# A minibinder against maleylpyruvate isomerase

The surface this binder covers on maleylpyruvate isomerase, from Actinomycetes, consists of an alanine-rich helix near the N-terminus, a helix from much later in the chain, and an adjoining loop. The binder is a helical protein of 94 residues. All structures and effects described here are computed, not measured, and real binding may differ.

Target sequence: MAIHSERAVATAWLCALDDATSRLLGAAAALGEGDARRPSLLPGWSRAHVLTHLARGADSRVRLLTAARTGADIPQYTSGQDREREIAHGANRPLAAIRADLAASAARLRRAVLAHPADRWDRYVRWLGGVHRPARAVLPSRLRELEIHHVDLAVAYTPRHWAPSFVHQELADTAAALRRGGALADLLLHATDTGQRLPLGRRPLRTVRATSPTLLMWLAGRPTATTLHVHPPGPLPAPPAWR

Starting binder: MDVKDAFYMLFFILASSEEFSELAEDALELLMSFKSGDFRSALSNDSFFSKLRRASSSSSDIRQALRNLARAFKEEGNTEAADAIYRRFGLRPD

Computed backbone of the complex, before any changes:
């Protein structure tokens, strides 16, 4: 069951990743050098920081796939501090170097996914923070980084541009993580555009209604353009730190 | 949402389910064709249809994804496909 299914699932993820990568590279190609130095939506980070982060994120996922393929204990990053230093240093490079790095690192990840043995996707590897998760989680995690940080670039790409399938899957994954952690357990999420309903606990007492992109932006700790509707009425709690 | 997007949503729901992940390969074959009419062909496949109908009876997420797909077909003017989905899966429009 697993080998042919795993190849089919990886192929479908690659299609989504190729589309998201192409859009991001196009956005980076449209920037001028001065544009790259201006702030992103992430506090303290310029657009150059966001692009550098995405490049380092691609290579970090290549390392996770290598760990799964070989059985070696290869960390996603040496440390959180080294990750921050690499991003800060890389952001100072000329934009042309950052764009080349972004394209090359994305290509390395794509090749690693295509070459990954079908029977190694279920191997557990050590993610940032010491959490062990299967290697196949690289695929949704990369798409998440591409789509969320494309919005963070503060260009003409907004949550309205997200593919509905990305938002649907990402909401489901986020809800599952929240259920495991017990955060927001009294809430049911209701995406008004897709009909998706996601209880965050066993007996939710309140429903949060919004379009699926608005729900995702709220859960990601980003400002939303529209109001979320809470029923019965009450304050909207702050979500936990987004991953 | 167009038919392709609705079908991607159905695919990823199936692929992320521990219980129904084996249906994802069949659904992917349809998706890779990128043909909106090929969904009717999939529904004619007794094995796939039976598995998908059983999955839909035990999963509200799958039922909602099928309603979204039917709505996408209707918005593209393919009311035959939309009605086939509602009828074959025992669903009502929402």
């Amino acid at each position: 069951m697993a080998i042919h299914s795993e190849r089919a699932v990886a192929t479908a993820w690659l299609c989504a990743l190729d589309d998201a990568t192409s859009r991001l590279l196009g956005a980076a190609a449209a920037l001028g050098e001065g544009d790259a130095r201006r702030p992103s939506l992430l506090p303290g980070w310029s657009r150059a920081h966001v692009l550098t982060h995405l490049a380092r994120g691609a290579d970090s996922r290549v390392r996770l796939l290598t760990a799964a393929r070989t059985g070696a204990d290869i960390p996603q990053y040496t440390s959180g501090q080294d990750r921050e230093r690499e991003i800060a240093h890389g952001a100072n490079r000329p934009l042309a170097a950052i764009r080349a790095d972004l394209a090359a690192s994305a290509a390395r990840l794509r090749r690693a996914v295509l070459a990954h043995p079908a029977d190694r996707w279920d191997r557990y590897v050590r993610w940032l923070g010491g959490v062990h998760r299967p290697a196949r989680a690289v695929l949704p995690s990369r798409l998440r980084e591409l789509e969320i940080h494309h919005v963070d670039l503060a260009v003409a790409y907004t949550p309205r541009h997200w593919a509905p399938s990305f938002v649907h899957q990402e909401l489901a994954d986020t809800a599952a993580a929240l259920r495991r952690g017990g955060a927001l357990a009294d809430l049911l999420l209701h995406a008004t555009d897709t009909g998706q309903r996601l209880p965050l606990g066993r007996r939710p007492l309140r429903t949060v209604r919004a379009t699926s992109p608005t729900l995702l932006m709220w859960l990601a700790g980003r400002p939303t353009a529209t109001t979320l509707h809470v029923h019965p009425p009450g304050p909207l709690p702050a979500p936990p730190a987004w991953r | 949402m167009d038919v392709k997007d609705a079908f991607y949503m159905l695919f990823f729901i199936l692929a992320s389910s521990e219980e129904f992940s084996e249906l994802a390969e069949d659904a992917l074959e349809l998706l890779m064709s990128f043909k909106s009419g090929d969904f009717r062909s999939a529904l004619s496949n007794d094995s796939f249809f039976s598995k998908l109908r059983r999955a839909s009876s035990s999963s509200s997420d799958i039922r909602q994804a099928l309603r979204n797909l039917a709505r996408a077909f209707k918005e593209e003017g393919n009311t035959e496909a939309a009605d086939a989905i509602y009828r074959r899966f025992g669903l009502r429009p929402d």

Initially, binder helix 1 spans both target helices: its Phe11 and Phe12 lie by target Ala12, and its Asp5, Met9 and Ile13 along the stretch from Pro164 to His168. Binder helix 2 follows the target's N-terminal helix, while helix 5 meets the target loop at Thr194 and Gly195. Each mutant is compared with the parent sequence, meaning the best design so far.

## The target loop and its neighboring helices

Had the binder carried p.Met32Gln and p.Gln64Asn, would it hold the target more firmly? Yes, far more firmly, by prediction. In helix 5, binder Gln64 rests against target Gly195; the shorter Asn64 keeps that contact and adds a hydrogen bond to the backbone of target Thr194. In helix 2, Met32 lies against target Cys15, whereas Gln32 only grazes Thr11 and Cys15. Elsewhere, binder Ser16 gains a backbone hydrogen bond to target Trp13. A better-placed amide at position 64 may help, but neither mutation can be credited alone. Both enter the parent sequence.

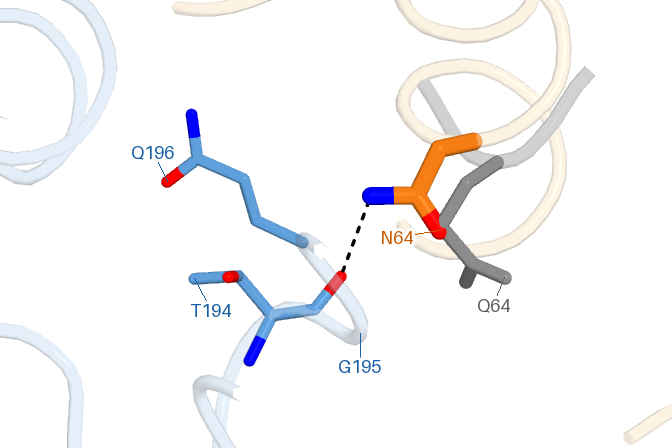
Binder p.Gln64Asn, with the old side chain gray, the new one orange, and target Thr194, Gly195 and Gln196 blue. Each close-up shows one of several predicted models, with close polar atoms joined by dashes; the text follows the consensus of the predictions, so the two can differ.

Is the p.Asp61Gln mutant going to bind worse? Yes, it is predicted to bind far worse. Binder Asp61, in helix 5, sits against target His168, and with glutamine the binder has no reliable placement. A short, negative side chain may suit the histidine better than a longer, neutral one. Asp61 stays.

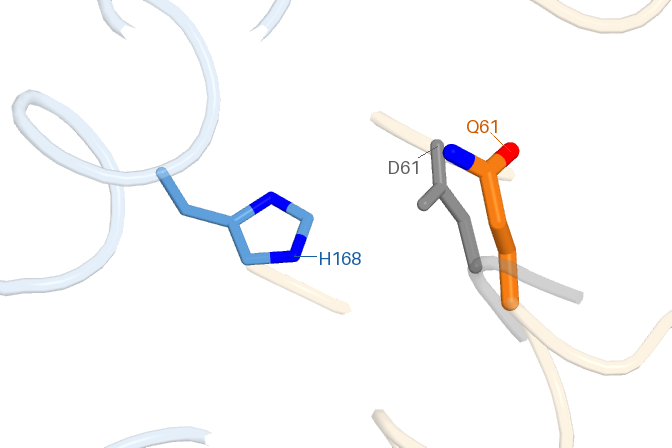
Binder p.Asp61Gln beside target His168.

Is the binder worse than the parent sequence after p.Glu25Asp and p.Asp61Glu? Yes, its computed binding is much weaker. Binder Glu25, in helix 2, normally touches target His4, as Asp61 touches target His168; the mutant's position is uncertain. Both mutations preserve charge, which suggests that reach matters at one site or both. Neither is kept.

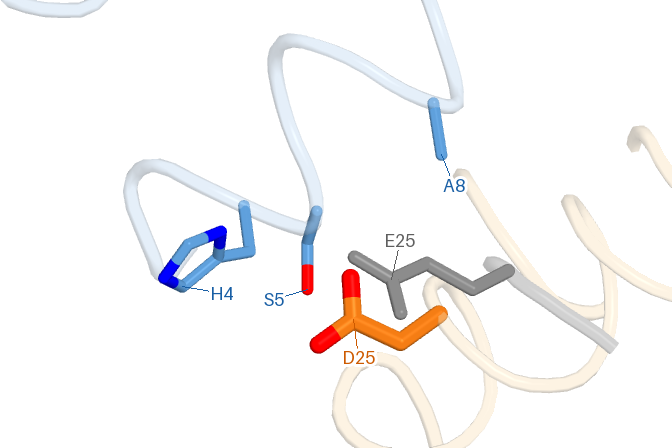
Binder p.Glu25Asp near target His4, Ser5 and Ala8.

## Binder helix 1 and the following loop

True or false: does the p.Ile13Pro mutant bind less tightly than the parent sequence? True, much less tightly in the prediction. Binder Ile13 leans on target His168, while proline only brushes His168 and Gln169. The binder shifts, and its Ser16 leaves target Trp13. Proline lacks the backbone NH that a helix uses for hydrogen bonding, so it may distort helix 1. Ile13 stays.

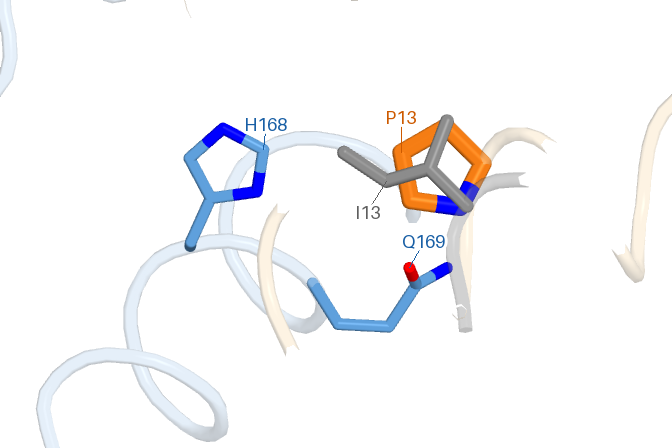
Binder p.Ile13Pro near target His168 and Gln169, with the old binder superimposed on the new pose.

What is the expected affinity change for p.Asp5Asn? A large decrease. Binder Asp5 rests on target Pro164, but asparagine finds no lasting contact, and binder Tyr8 moves from target Ser165 to Cys15. The two side chains are similar in size, so the charge may help position helix 1, although no salt bridge to the target explains this. The mutation is dropped.

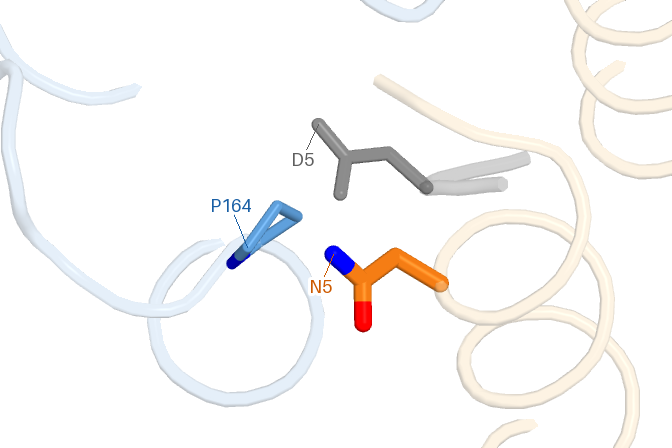
Binder p.Asp5Asn beside target Pro164.

Does p.Ser16Gly retain, exceed or fall short of the parent sequence's binding? It is predicted to fall far short. Binder Ser16 lies against target Trp13 and makes a backbone hydrogen bond to it; with glycine, no dependable complex emerges. Glycine still has the backbone atoms, so the cost may come from lost side-chain contact or a floppier helix. Ser16 stays.

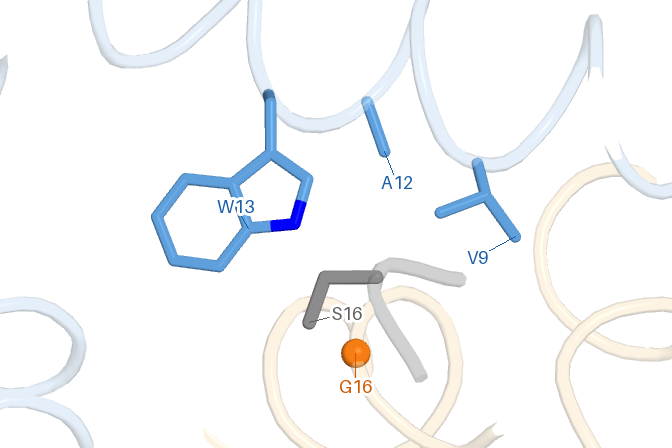
Binder p.Ser16Gly, overlaid on the parent pose, near target Val9, Ala12 and Trp13.

Had p.Ser16Gly come with p.Gln32Arg, would the binder hold on more firmly? No, its modelled hold is far weaker than the parent sequence's. The mutant cannot be placed reliably, leaving in doubt both binder position 16's contact with target Trp13 and position 32's light touch on target Thr11 and Cys15. Arginine does not rescue the glycine, though its own effect is unknown. Both are discarded.

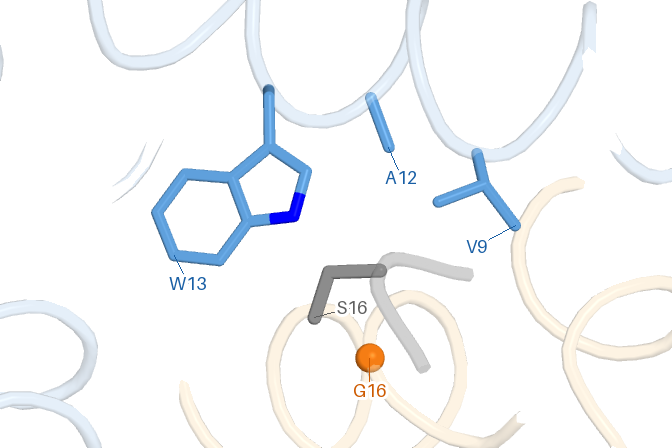
Binder p.Ser16Gly in the double mutant, overlaid on the parent pose, near target Val9, Ala12 and Trp13.

Is the mutant with p.Ala15Glu and p.Glu18Gly going to bind worse? Yes, far worse, according to the prediction. Binder Ala15 skims target Ala8, Val9 and Ala12. Binder Glu18, in the loop, touches target Met1 and forms a salt bridge with Arg136, though it also lies near the acidic Glu6 and Asp122. The mutant has no clear binding position, perhaps because it brings charge to a nonpolar patch, removes the salt bridge, or both. Neither mutation is kept.

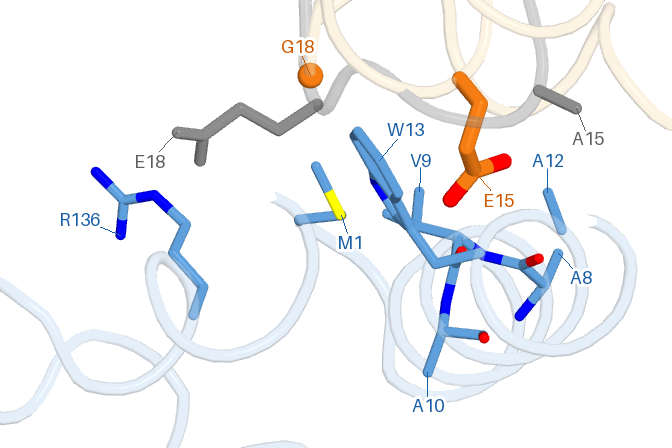
Binder p.Ala15Glu and p.Glu18Gly, overlaid on the parent pose, near target Met1, Val9, Ala12 and Arg136.

Is the binder worse after p.Ala15Gln and p.Glu18Leu? Yes, predicted binding drops sharply, again without a trustworthy arrangement. Glutamine is neutral but still polar where alanine faces target Ala8, Val9 and Ala12, and leucine cannot form the salt bridge with target Arg136. Either could be responsible, and the parent sequence stands.

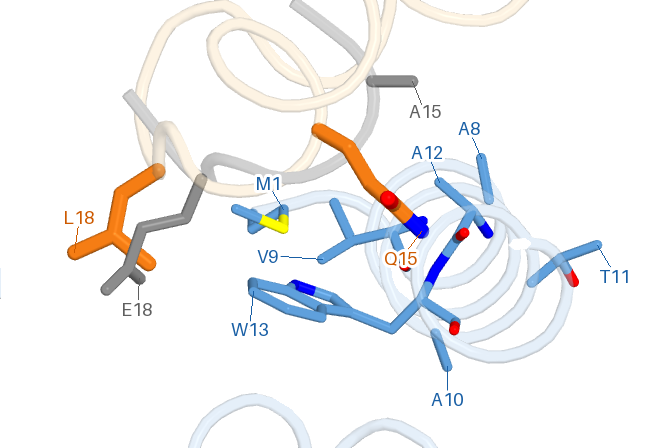
Binder p.Ala15Gln and p.Glu18Leu, overlaid on the parent pose, near target Met1 and Ala8 through Trp13.

## Binder helix 2

True or false: does the mutant with p.Leu31His and p.Gln32His bind less tightly? True, it is computed to bind far less tightly. Binder Leu31 covers target Ala12, and Gln32 grazes target Thr11 and Cys15; with histidines, the placement is unresolved. Two polar rings plausibly fit these small residues poorly, but their effects cannot be separated. Both are rejected.

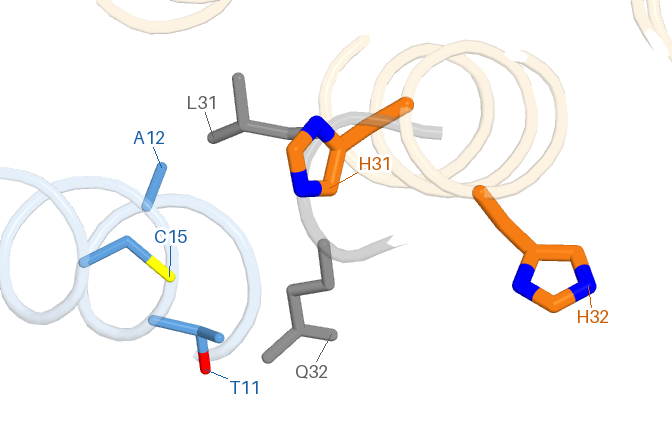
Binder p.Leu31His and p.Gln32His near target Thr11, Ala12 and Cys15.

What affinity change is expected for p.Glu25Lys? A large decrease. Binder Glu25 lies against target His4, while the lysine mutant finds no convincing position. Reversing the charge may be unfavorable beside a histidine at the partially positive start of a helix. Glu25 stays.

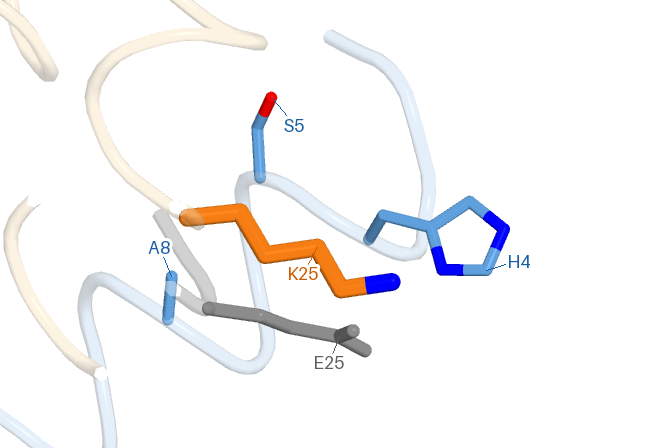
Binder p.Glu25Lys near target His4, Ser5 and Ala8.

Does p.Glu25Phe retain, exceed or fall short of the parent sequence's binding? It falls far short in the prediction and is set aside. With a ring replacing the carboxylate beside target His4, the complex becomes uncertain. Together with the lysine result, this suggests a preference for an acidic side chain here.

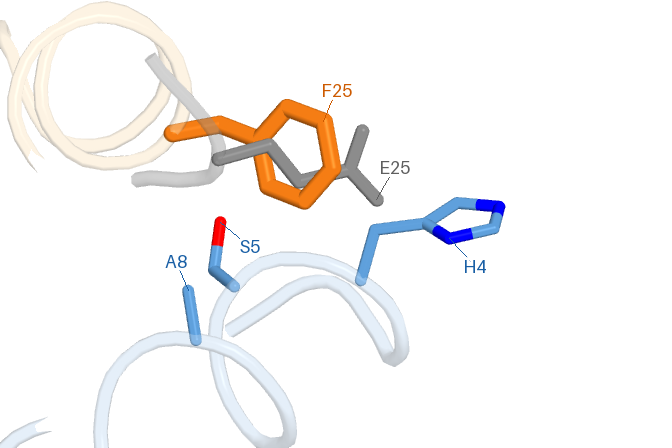
Binder p.Glu25Phe near target His4, Ser5 and Ala8.

Had the binder carried p.Gln32Ser, would it hold on more firmly? No, it is expected to hold far less firmly. Serine loses glutamine's slight contact with target Thr11 and Cys15. Binder Leu31 also leaves target Ala12, and binder Ser16 loses its hydrogen bond to target Trp13. Position 32's own contacts hardly explain so large an effect; it may help seat its neighbors. Gln32 stays.

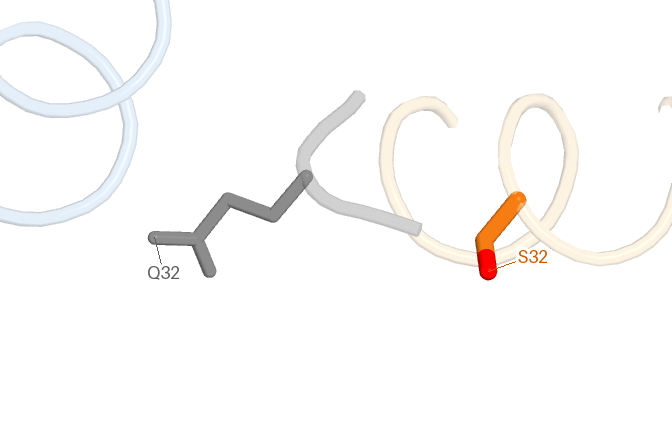
Binder p.Gln32Ser, with the old binder superimposed on the new pose and no target residue near enough to draw.

## Across the binding face

Is the mutant with p.Glu18Ser and p.Lys74Arg going to bind worse? Yes, it is predicted to bind worse. Binder Ser18 makes no lasting target contact, and position 74, in helix 5, makes none before or after. Binder Tyr8 gains hydrogen bonds to the backbone of target Ala12 and Ala16, but binder Ser16 and Leu28 lose contacts. Losing Glu18's salt bridge to target Arg136 is a plausible cause, though it is not isolated. Neither mutation is kept.

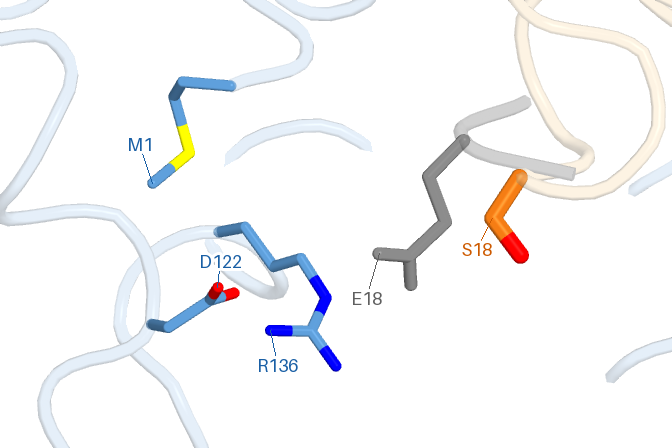
Binder p.Glu18Ser near target Met1, Asp122 and Arg136.

Is the binder worse after p.Asn68Glu? Yes, modelled binding is much weaker. Binder Asn68, in helix 5, touches target Thr194 and hydrogen-bonds to its backbone; the mutant has no well-defined placement. An amide can donate a hydrogen bond to a backbone carbonyl and a carboxylate cannot, which may explain the loss. Asn68 stays.

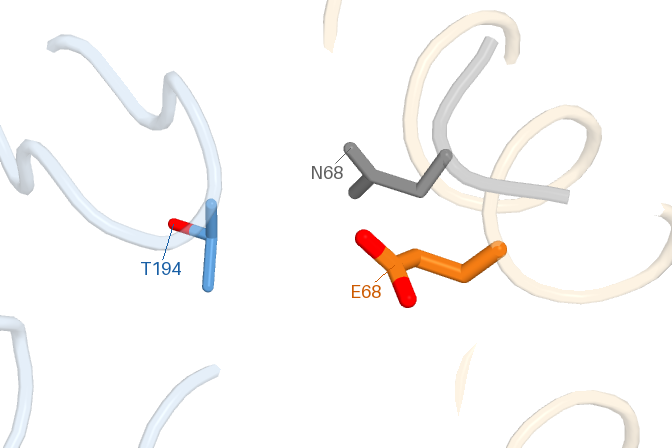
Binder p.Asn68Glu beside target Thr194.

True or false: does p.Ala15Glu alone loosen binding? True, and greatly, by prediction. Alanine's light contact with target Ala8, Val9 and Ala12 gives way to an uncertain complex. Since binder Glu18 is intact, this mutation is sufficient for the loss, probably because burying a charge against nonpolar residues is costly. It is discarded.

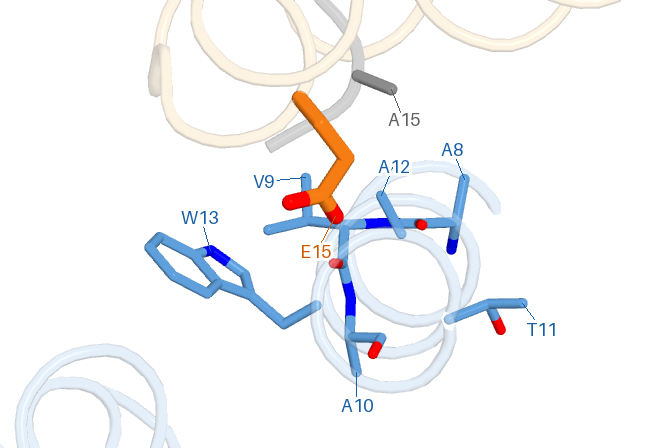
Binder p.Ala15Glu, overlaid on the parent pose, near target Ala8 through Trp13.

What is the expected affinity change for p.Leu28Phe? A large decrease. Binder Leu28, in helix 2, nestles among target Ala8, Thr11 and Ala12, whereas phenylalanine meets only the latter two. Binder Ser16 also parts from target Trp13, and binder Tyr8 from target Ser165. The rigid ring may fit less well and nudge helix 1. Leu28 stays.

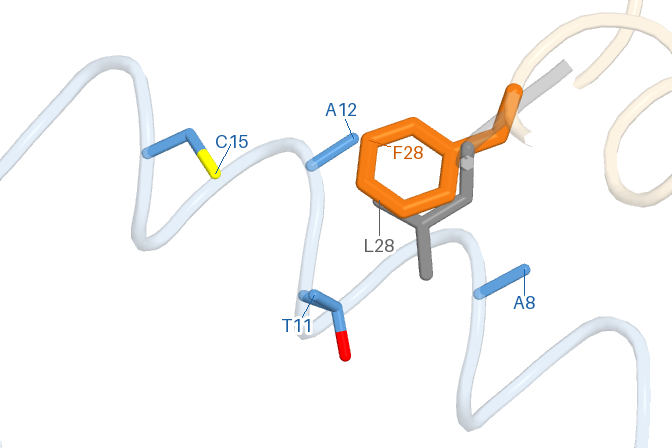
Binder p.Leu28Phe near target Ala8, Thr11, Ala12 and Cys15.

Does p.Ala15Trp retain, exceed or fall short of the parent sequence's binding? It is predicted to exceed it by far. Where binder Ala15 only skims the N-terminal helix, Trp15 presses against target Val9, Trp13, Trp121, Arg136 and Leu139. It also hydrogen-bonds with Arg136, through both its own backbone and the arginine's. The binder shifts: its Phe11 gains target Ala12 and Trp13, its Phe12 reaches Leu143, and its Ser16 leaves Trp13. The indole appears to fill a largely hydrophobic pocket, suggesting that glutamate's problem here is charge rather than bulk. The mutation is kept.

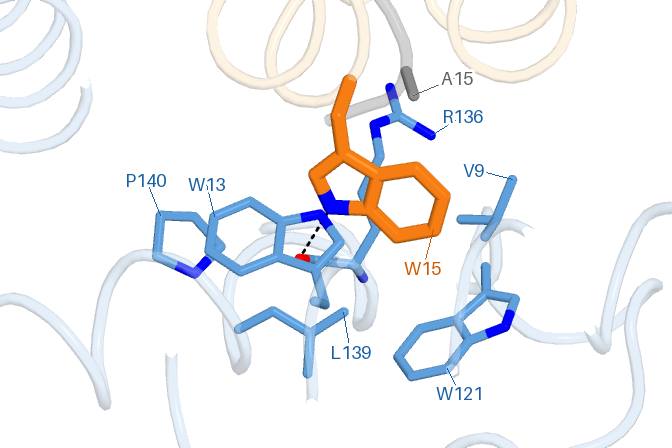
Binder p.Ala15Trp among target Val9, Trp13, Trp121, Arg136 and Leu139, with the old binder superimposed on the new pose.

## The whole interface

The best design carries p.Ala15Trp, p.Met32Gln and p.Gln64Asn. It is predicted to bind far better than the starting binder, with a confidently modelled interface.

Final binder: MDVKDAFYMLFFILWSSEEFSELAEDALELLQSFKSGDFRSALSNDSFFSKLRRASSSSSDIRNALRNLARAFKEEGNTEAADAIYRRFGLRPD

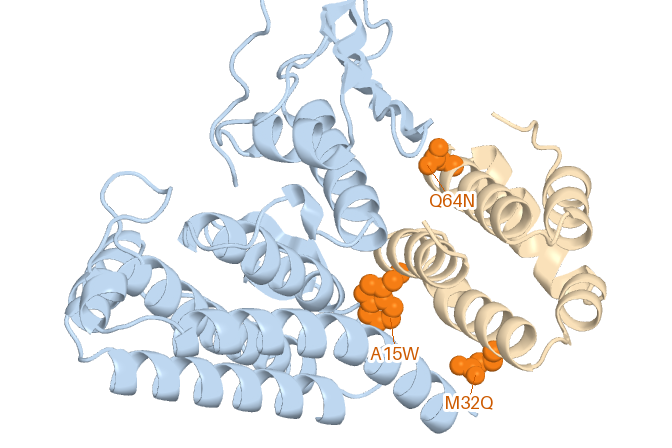
The final complex, with the target pale blue, the binder pale orange, and side chains that differ from the start as orange spheres.

The predictions favor a hydrophobic center on binder helix 1: tryptophan at 15, reaching target Trp121 and Leu139, and isoleucine at 13, against target His168. Binder Met9, Phe11 and Phe12 complete this face, though they are untested. On helix 2, leucine at 28 suits the target's small side chains better than phenylalanine.

Around that center, they favor specific polar residues. Binder Asn64 and Asn68 hydrogen-bond to the target loop's backbone, although Asn64's benefit cannot be separated from Gln32's. Binder Asp5, Ser16, Glu25, Gln32 and Asp61 each outperform the single replacements tried, while the case for Glu18 rests on paired mutations. These comparisons precede the shift with Trp15, after which binder Ser16, Glu18 and Asp61 hydrogen-bond to target Gln169, Tyr124 and Gln196, respectively.

The predictions argue against proline at binder position 13, glycine at 16, a negative charge at 15 or 68, and removing the acids at 5, 25 or 61.